Scientist: The target is a DUF3197 domain-containing protein from Deinococcus: MTFTRLLPDTLGFSGAPEATLKAVLTRFQGSDLAGARLILLTDRQGERSVARYAALIELPSRGTADSVALALSAPAFGPHYGPAGTAALLELVQWAETNGLPLRETVLSGPEFHRLSDEPSEAEVRHLIAASSPSDPGIYTTGKNVTAGL

The starting antibody Fv, numbered sequentially along each chain, is: VH: EVQLQQSGPGLVKPSQTLSLTCAISGDSINSPNVHWNWIRQSPSRGLEWLGRTNPYLSGANDYAVSVKSRITINPDTSKNQFSLQLNSVTPEDTAVYYCARIKFIFFPGPGGPVEMVWGQGTMVTVSS VL: QAVVTQPASVSGSPGQSITISCTGTSSDIGYLFFVSWYQQHPGKAPKLIIYEDSFRRSGISYRFSGSKSGNTASLTISGLQAEDEANYYCSSTGDDDSFGGGTKVTVL

Co-folded model of the target and the binder:
């Protein structure tokens, strides 16, 4: 019994919301998303109005070998990157909802979040997944949350 | 040093609500990357995870499917504690109940040592 | 109901090595999920000894080792000693933090 590589495909460009969103959606175009999850990695430090996010997406394999497809986006989502960052996060979360992906969130310190750009090891990726908690898509998609949170 | 101190009644009648509290000292309930769990143990079923909360995140909780319709875990940040409520209990809910703190350390390497602290346990008997 | 399966008991003589298995489906114990091992002596809370499949918690004897291959995790106790007589539980930190049913280790 063997595992396939856990290291994620790295997608998009830091601080480029539209290009990074496109890279993520293109990576999974035509994929069977059954069992997939979206994990938002964040350095929000308790304030969603300035939060930044990277997306970690896991898609389990159905073949005879145990394997997982992983994609890790560059940090490009959320209000930290202005209105385009907010819009890209909304569209990413809506894509996850439309495709039935459960949404989870992992909070990182600033240094830990910066470390993501250094290609995390297999154990570090598994740790980020295991430490995630369920999140409500409505936090990211409702205009009420955006306007009421200010 | 982090310590978890449990409190709550040891006897609950069938159909009533089981309520337990876990008080935290030496850490904040709002610590990021920390999951605050309830786990129970009975002679017939062994250890059974019930659910967890991380109030630093969205406040969303994970609950075990077997109890999801009856369980609530409530953090209380002002008192630095979290509670378990299990509704409509039956004798099958008789167990020792534990609260537990699990912390992950993401970097460097595979992650540092997992910090794990258990409360002292509370024997809860469901009986008329 | 246990999502992962352990043997009910394992026994060995002092100085021997024993292995406890923990088996489930790929959705319970597969590639993405951590396996932890707990030791529990009577009347005490469980004690984490192995985390993230194979890492020993600080202060745990090198006689304890963990591994995972496919959908099976293993705890090995080498140089078996009387104080190792306890119940041992595996858990998966996946969707529900599933626990195995426990394995009673007897030192003969």
């Amino acid at each position: 019994m063997t595992f396939t590589r856990l290291l994620p495909d790295t997608l998009g460009f830091s601080g480029a919301p539209e290009a990074t969103l496109k890279a993520v959606l293109t990576r999974f175009q035509g994929s069977d998303l059954a069992g997939a999850r979206l994990i938002l990695l964040t350095d929000r430090q308790g304030e969603r109005s300035v939060a930044r996010y990277a997306a970690l997406i896991e898609l389990p394999s159905r073949g005879t070998a145990d394997s997982v497809a992983l994609a890790l986006s560059a940090p490009a989502f959320g209000p930290h990157y202005g209105p385009a960052g907010t819009a890209a996060l909304l569209e990413l979360v809506q894509w996850a909802e439309t495709n039935g992906l459960p949404l989870r969130e992992t909070v990182l310190s600033g240094p830990e979040f910066h470390r993501l750009s250094d290609e995390p090891s297999e154990a570090e990726v598994r740790h980020l997944i295991a430490a995630s908690s369920p999140s409500d898509p409505g936090i990211y998609t409702t205009g009420k949350n955006v306007t009421a949170g200010l | 040093e982090v310590q978890l101190q449990q409190s709550g009644p040891g006897l609950v009648k069938p159909s009533q609500t089981l309520s337990l509290t876990c008080a935290i000292s030496g850490d904040s309930i709002n610590s990021p990357n920390v999951h605050w769990n309830w786990i129970r143990q009975s002679p017939s079923r062994g250890l059974e995870w019930l659910g967890r909360t991380n109030p630093y995140l969205s406040g969303a909780n994970d609950y075990a499917v077997s109890v999801k319709s009856r369980i609530t875990i409530n953090p209380d940040t002002s008192k630095n504690q979290f509670s378990l409520q299990l509704n409509s209990v039956t004798p099958e809910d008789t167990a020792v109940y534990y609260c537990a703190r699990i912390k992950f350390i993401f970097f460097p390497g595979p992650g540092g040592p997992v910090e794990m602290v258990w409360g002292q346990g509370t024997m809860v008997t469901v009986s008329s | 109901q246990a999502v992962v399966t352990q043997p009910a008991s394992v026994s060995g003589s002092p100085g021997q090595s024993i292995t406890i298995s923990c088996t489930g489906t790929s959705s319970d114990i597969g590639y993405l999920f951590f396996v932890s091992w707990y030791q529990q002596h009577p009347g005490k809370a469980p004690k984490l000894i192995i985390y993230e499949d194979s890492f020993r918690r600080s202060g745990i004897s090198y006689r304890f080792s963990g591994s995972k291959s496919g959908n099976t995790a293993s705890l090995t106790i080498s140089g078996l000693q009387a104080e190792d007589e306890a119940n041992y539980y595996c858990s998966s930190t996946g969707d529900d933090d599933s626990f195995g049913g426990g394995t009673k280790v007897t030192v003969l």

All structures and effects on binding here are computed, not measured.

In VL CDR-L1, the F33 backbone hydrogen-bonds to the target's R126. Is F33M favourable or unfavourable for binding?

Colleague: Neither; it looks neutral in the prediction and is not kept. Methionine makes the same backbone bond, which probably depends little on the side chain.

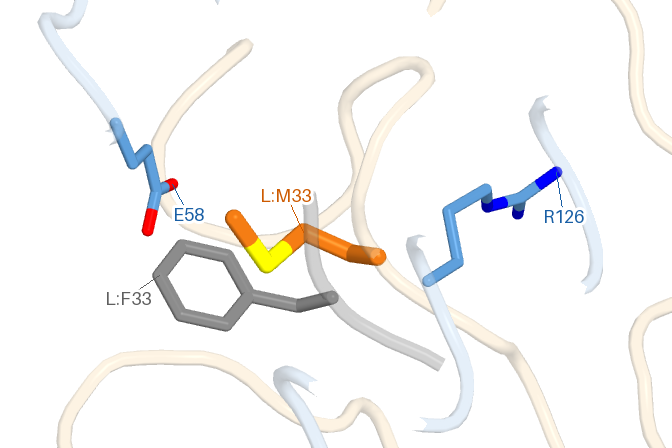
VL F33M near the target's E58 and R126, with the old side chain gray, the new one orange and target residues blue. The close-ups each come from a single predicted structure, whose polar contacts are dashed; the text goes by what most predictions agree on, which may be fewer bonds.

Scientist: VH I105, in CDR-H3, only grazes the target's H127. Would you label I105F beneficial, detrimental or neutral?

Colleague: Neutral, as predicted, so isoleucine stays. Phenylalanine also just brushes H127, and the larger ring seems to find no more surface to cover.

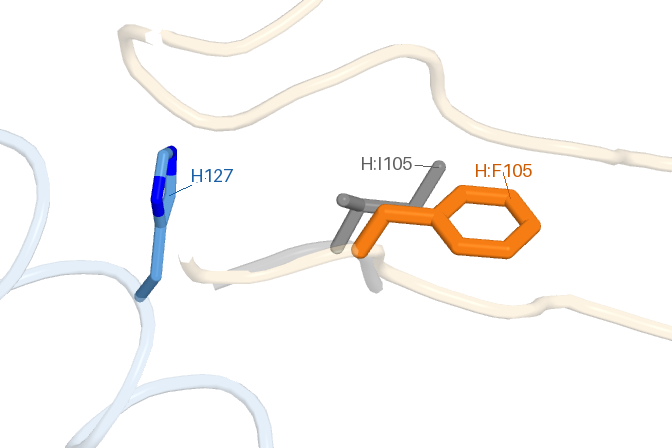
VH I105F beside the target's H127.

Scientist: Next door, VH F104 rests on the target's helical A130 and A131. How would you characterise binding with F104Y?

Colleague: Predicted binding improves, making this the best design so far. Tyrosine covers the same alanines, whose small side chains can accommodate a flat ring. Elsewhere, VH Y56 settles against the target's R44, while VH L57 loses its backbone bond to that residue. The added hydroxyl has no evident partner, so the contacts don't clearly explain the gain.

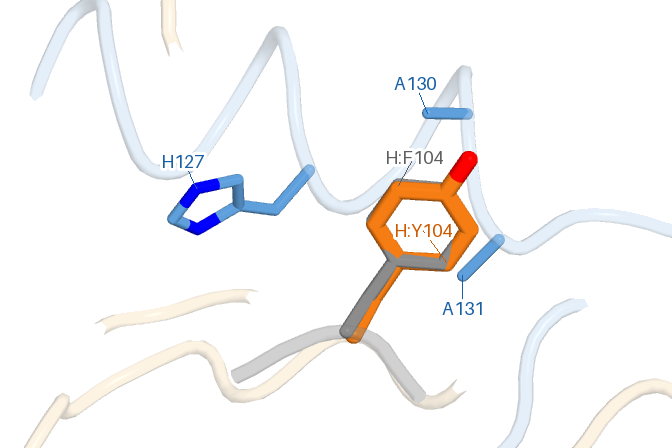
VH F104Y with the target's H127, A130 and A131.

Scientist: VH N61, in CDR-H2, makes only glancing contact with the target's P134. Is N61F favourable?

Colleague: It looks neutral in the model and is left behind. The ring is no more engaged than asparagine, suggesting that this position is peripheral.

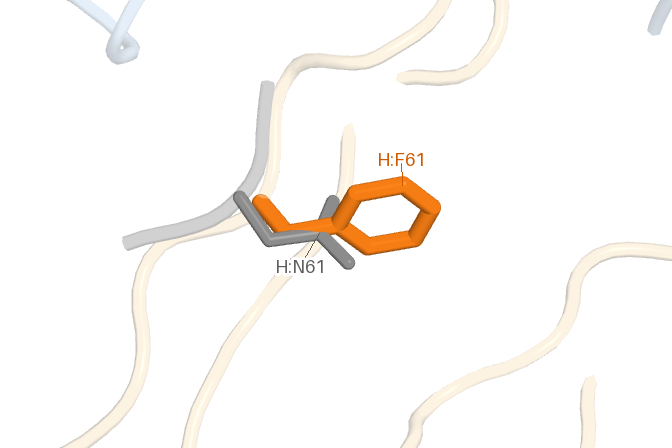
VH N61F, with no target residue close enough to draw.

Scientist: VH F106, in CDR-H3, lies against the target's T106, L108, E112, H127 and L128. Which label fits F106T?

Colleague: Neutral, by the prediction, so phenylalanine stays. Threonine retains contact with L108 and L128 and hydrogen-bonds to E112. Bonds also rearrange elsewhere, with VH N33, H35 and N54 gaining them and VH R52 losing them. The new polar contacts may offset the loss of the ring.

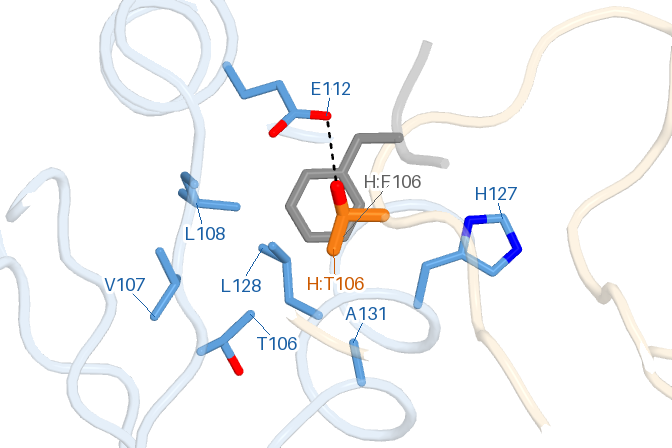
VH F106T among the target's T106, V107, L108, E112, H127, L128 and A131.

Scientist: VL F34, in CDR-L1, leans on the target's R126 and H127. What happens to binding with F34T?

Colleague: It is predicted to improve, and F34T joins the best design so far. Threonine keeps the R126 contact and gives up H127. A smaller residue may ease crowding beside this helix, though the contacts alone don't account for the benefit.

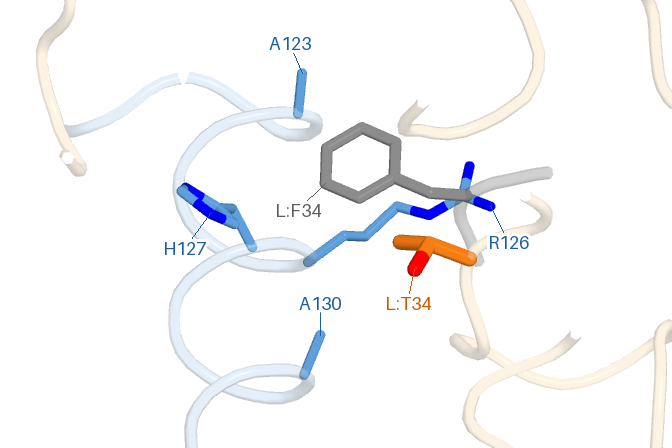
VL F34T with the target's A123, R126, H127 and A130.

Scientist: Back at VH Y104, which covers the target's A130 and A131, is Y104L favourable or unfavourable?

Colleague: Strongly unfavourable in the prediction, so tyrosine stays. The complex can no longer be modelled reliably, leaving no new contacts to interpret. Since phenylalanine and tyrosine both fit, I infer that a flat aromatic face matters here, beyond simple hydrophobicity.

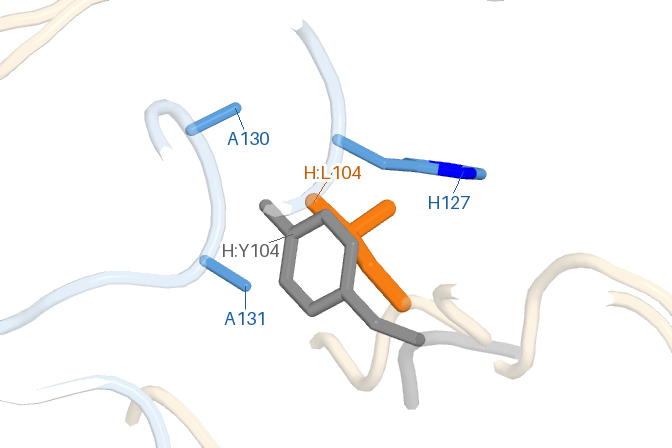
VH Y104L near the target's H127, A130 and A131.

Scientist: In CDR-H2, VH Y56 contacts the target's R44, Q45 and V107, with hydrogen bonds to R44 and G46. In CDR-H3, VH F107 lies against the target's E112, R115 and E124. How would you label Y56F+F107S?

Colleague: Detrimental, as computed, and the pair is dropped. F56 loses the bond to G46 but lies against it and retains the other contacts. S107 hardly reaches E112. Uncovering the nonpolar stems of those charged target residues is a plausible cost, but this mutant cannot separate the two mutations.

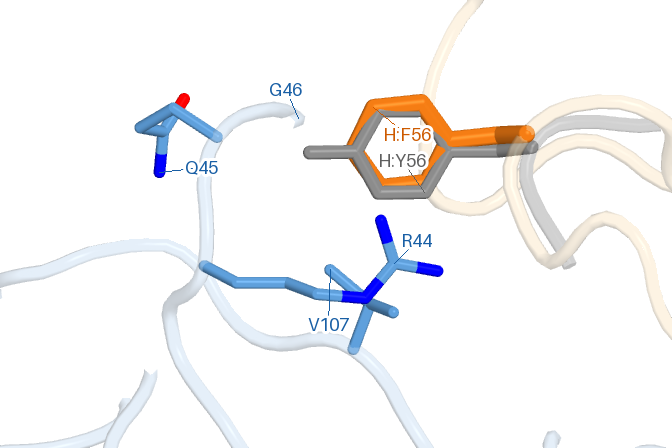
VH Y56F, from Y56F+F107S, with the target's R44, Q45, G46 and V107.

Scientist: VH P113, in CDR-H3, sits against the target's H127. How does binding respond to P113N?

Colleague: The prediction is improved binding, so this becomes the best design so far. The binder shifts, and the backbones of VH N113 and I105 hydrogen-bond to H127. VH G109 gains a bond to the target's E124, and VH N54 one to S133. VH R52 loses its bonds but also moves away from the like-charged R104 of the target. Replacing proline frees a backbone NH and loosens the loop, which may let it fit the helix better.

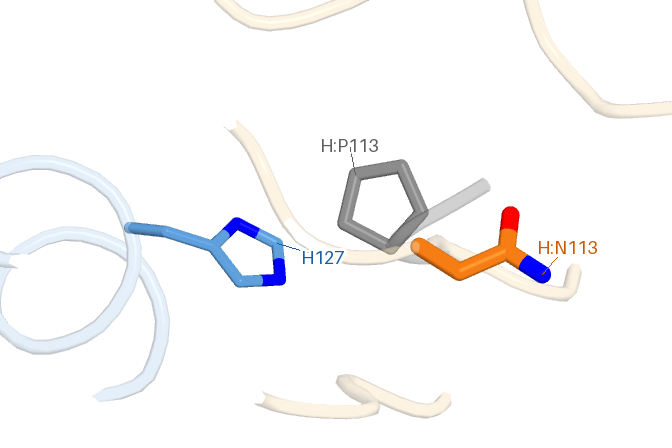
VH P113N beside the target's H127.

Scientist: The neighbouring VH G112 just skims the target's H127. Is G112P favourable?

Colleague: It is predicted to make little difference, so glycine stays. Proline adds contact with the target's A123 and H127, but VH G109 and G111 lose their backbone bonds to E124 and H127. The changes may roughly cancel.

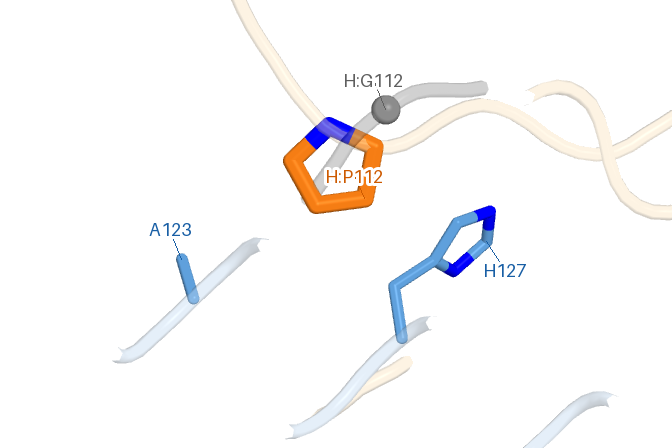
VH G112P with the target's A123 and H127.

Scientist: VH F106 now touches the target's T106, E112, H127, L128 and A131. What label does F106L get?

Colleague: Strongly detrimental in the prediction; it is not kept. Leucine reaches L108 but loses T106 and A131, and the backbone bonds from VH G109 and G111 disappear. It may fail because it offers neither the ring's reach nor threonine's hydrogen bond to E112. Threonine was tolerated in an earlier design, though, so the comparison is imperfect.

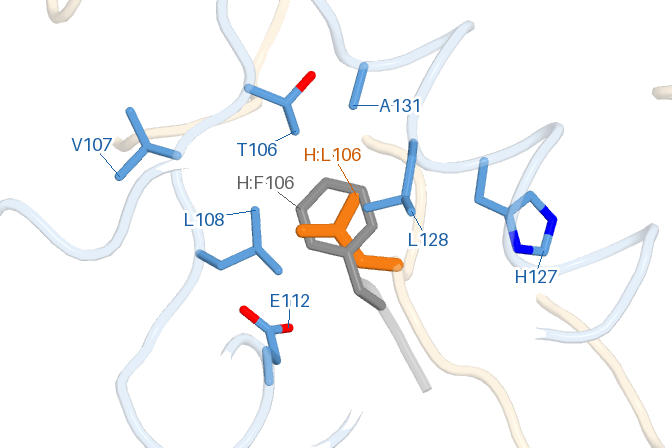
VH F106L among the target's T106, V107, L108, E112, H127, L128 and A131.

Scientist: VH N33, in CDR-H1, brushes the target's V107. VH S58, in CDR-H2, lies loosely by the target's R48, S135, D136, I139 and G149. Characterise N33Y+S58F.

Colleague: Predicted binding is greatly impaired, and neither is carried forward. Y33 meets the target's V107, L108 and S109, and F58 meets I139. However, hydrogen bonds from VH N54, VH G109 and VL Y31 vanish, and VH R52 returns near the target's R104, despite regaining bonds of its own. The added bulk may disturb the wider fit, but neither mutation can be blamed alone.

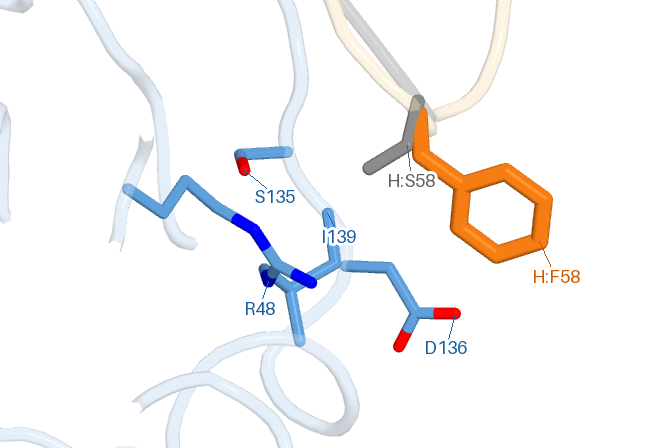
VH S58F, from N33Y+S58F, with the target's R48, S135, D136 and I139.

Scientist: VH H35, in CDR-H1, touches the target's A131 and hydrogen-bonds to its backbone and to S133. Is H35F favourable or unfavourable?

Colleague: The model finds it very unfavourable, so histidine stays. Phenylalanine still touches A131 but cannot make those bonds, and the binder shifts. This spot at the end of the target's helix appears to need a polar partner.

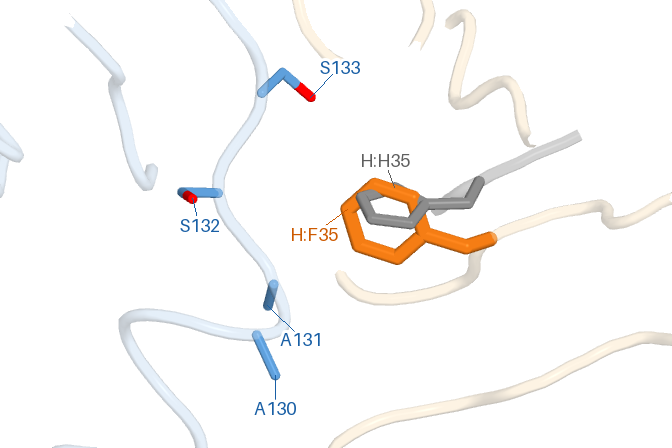
VH H35F with the target's A130, A131, S132 and S133.

Scientist: VH L57, in CDR-H2, nestles against the target's E105 and S133. Beneficial, detrimental or neutral for L57R?

Colleague: Markedly detrimental, as predicted, and leucine stays. Arginine keeps those contacts and adds the target's V107, but forms no salt bridge with E105. VH N54 and G109 lose hydrogen bonds, and VH Y56 leaves the target's R44. A long, charged side chain probably fits poorly here.

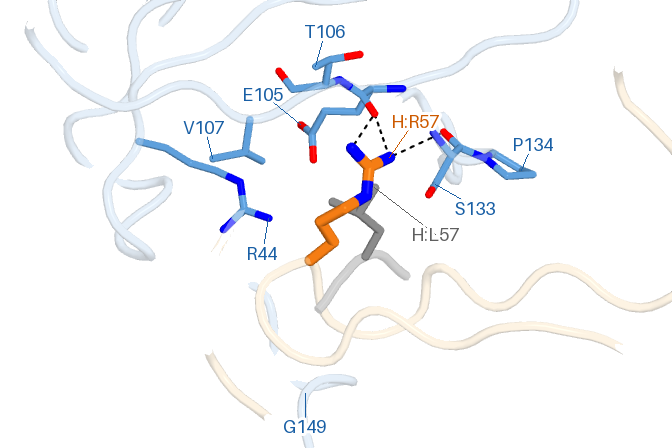
VH L57R with the target's R44, E105, T106, V107, S133, P134 and G149.

Scientist: Also in CDR-H2, VH Y56 now contacts the target's R44 and V107, while VH A60 grazes its P134. What is the outcome of Y56F+A60G?

Colleague: Improved binding is predicted, and both enter the best design so far. F56 extends its contact to the target's Q45 and G46, while G60 remains marginal. VH F106 gains contact with the target's L108 and a backbone bond to E112, though VH N54 and G109 lose bonds. A closer ring fit or a more flexible loop could be responsible, as neither mutation appears alone.

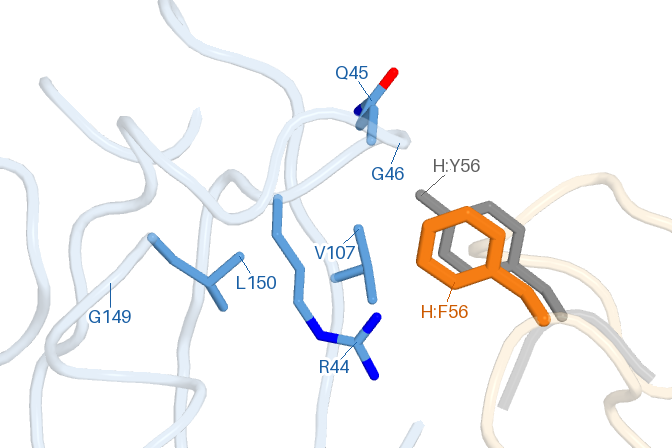
VH Y56F, from Y56F+A60G, with the target's R44, Q45, G46, V107, G149 and L150.

Scientist: VH S58 now sits at the fringe of the target's D136 and I139. Is S58K favourable?

Colleague: It is predicted to be unfavourable and is dropped. Lysine stays at the fringe, with no salt bridge to D136. The adjacent VH G59 loses its backbone bond to the target's P134, so the longer side chain may unsettle the loop.

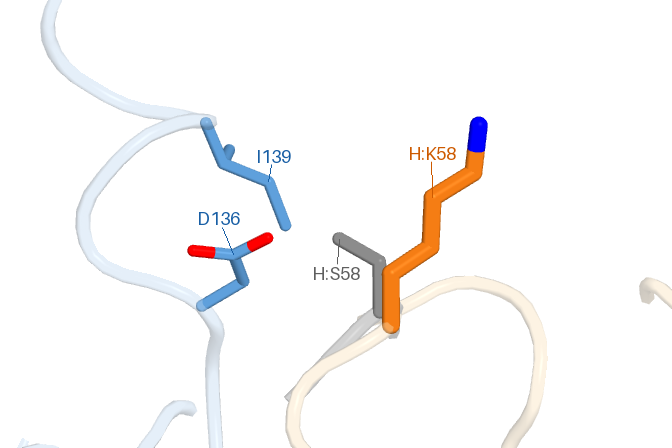
VH S58K near the target's D136 and I139.

Scientist: Which design is best overall?

Colleague: The one carrying VH Y56F+A60G+F104Y+P113N and VL F34T. Its interface is modelled confidently, and its predicted binding is far better than at the start: VH: EVQLQQSGPGLVKPSQTLSLTCAISGDSINSPNVHWNWIRQSPSRGLEWLGRTNPFLSGGNDYAVSVKSRITINPDTSKNQFSLQLNSVTPEDTAVYYCARIKYIFFPGPGGNVEMVWGQGTMVTVSS VL: QAVVTQPASVSGSPGQSITISCTGTSSDIGYLFTVSWYQQHPGKAPKLIIYEDSFRRSGISYRFSGSKSGNTASLTISGLQAEDEANYYCSSTGDDDSFGGGTKVTVL

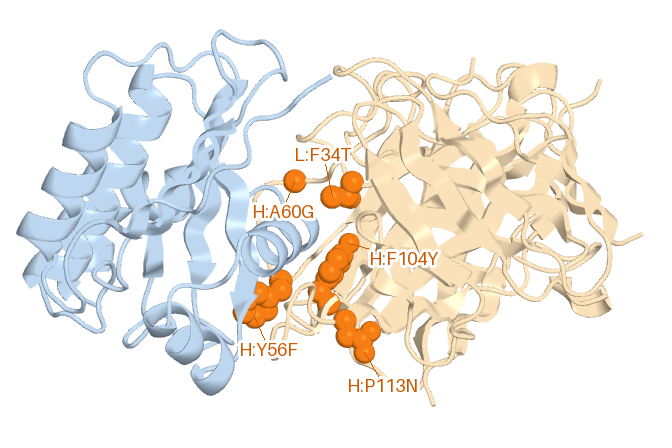
The final complex, with the target pale blue, the binder pale orange and side chains that differ from the start as orange spheres.

Scientist: What does this target want from a binder?

Colleague: The predictions favour aromatic cover for its helices, with tyrosine at VH 104 over A130 and A131, and phenylalanines at VH 106 and 107 spanning L108, E112, R115, E124 and L128. Threonine is tolerated at VH 106 in an earlier design. The target's H127 takes backbone hydrogen bonds from CDR-H3, which does better with asparagine than proline at VH 113. Its A131 to S133 stretch suits the polar VH H35.

Around these, the best design places VH F56 against the target's R44 to G46 and V107, a compact, nonpolar VH L57 by E105, and a small VL T34 near R126. VH D62 and VL D53 form salt bridges with the target's R104 and R126, though no mutant tests them.

The predictions argue against leucine at VH 104 or 106, phenylalanine at VH 35, and long, positive side chains at VH 57 or 58. Extra bulk at marginal positions brings no predicted gain, and new contacts help little when surrounding hydrogen bonds are lost.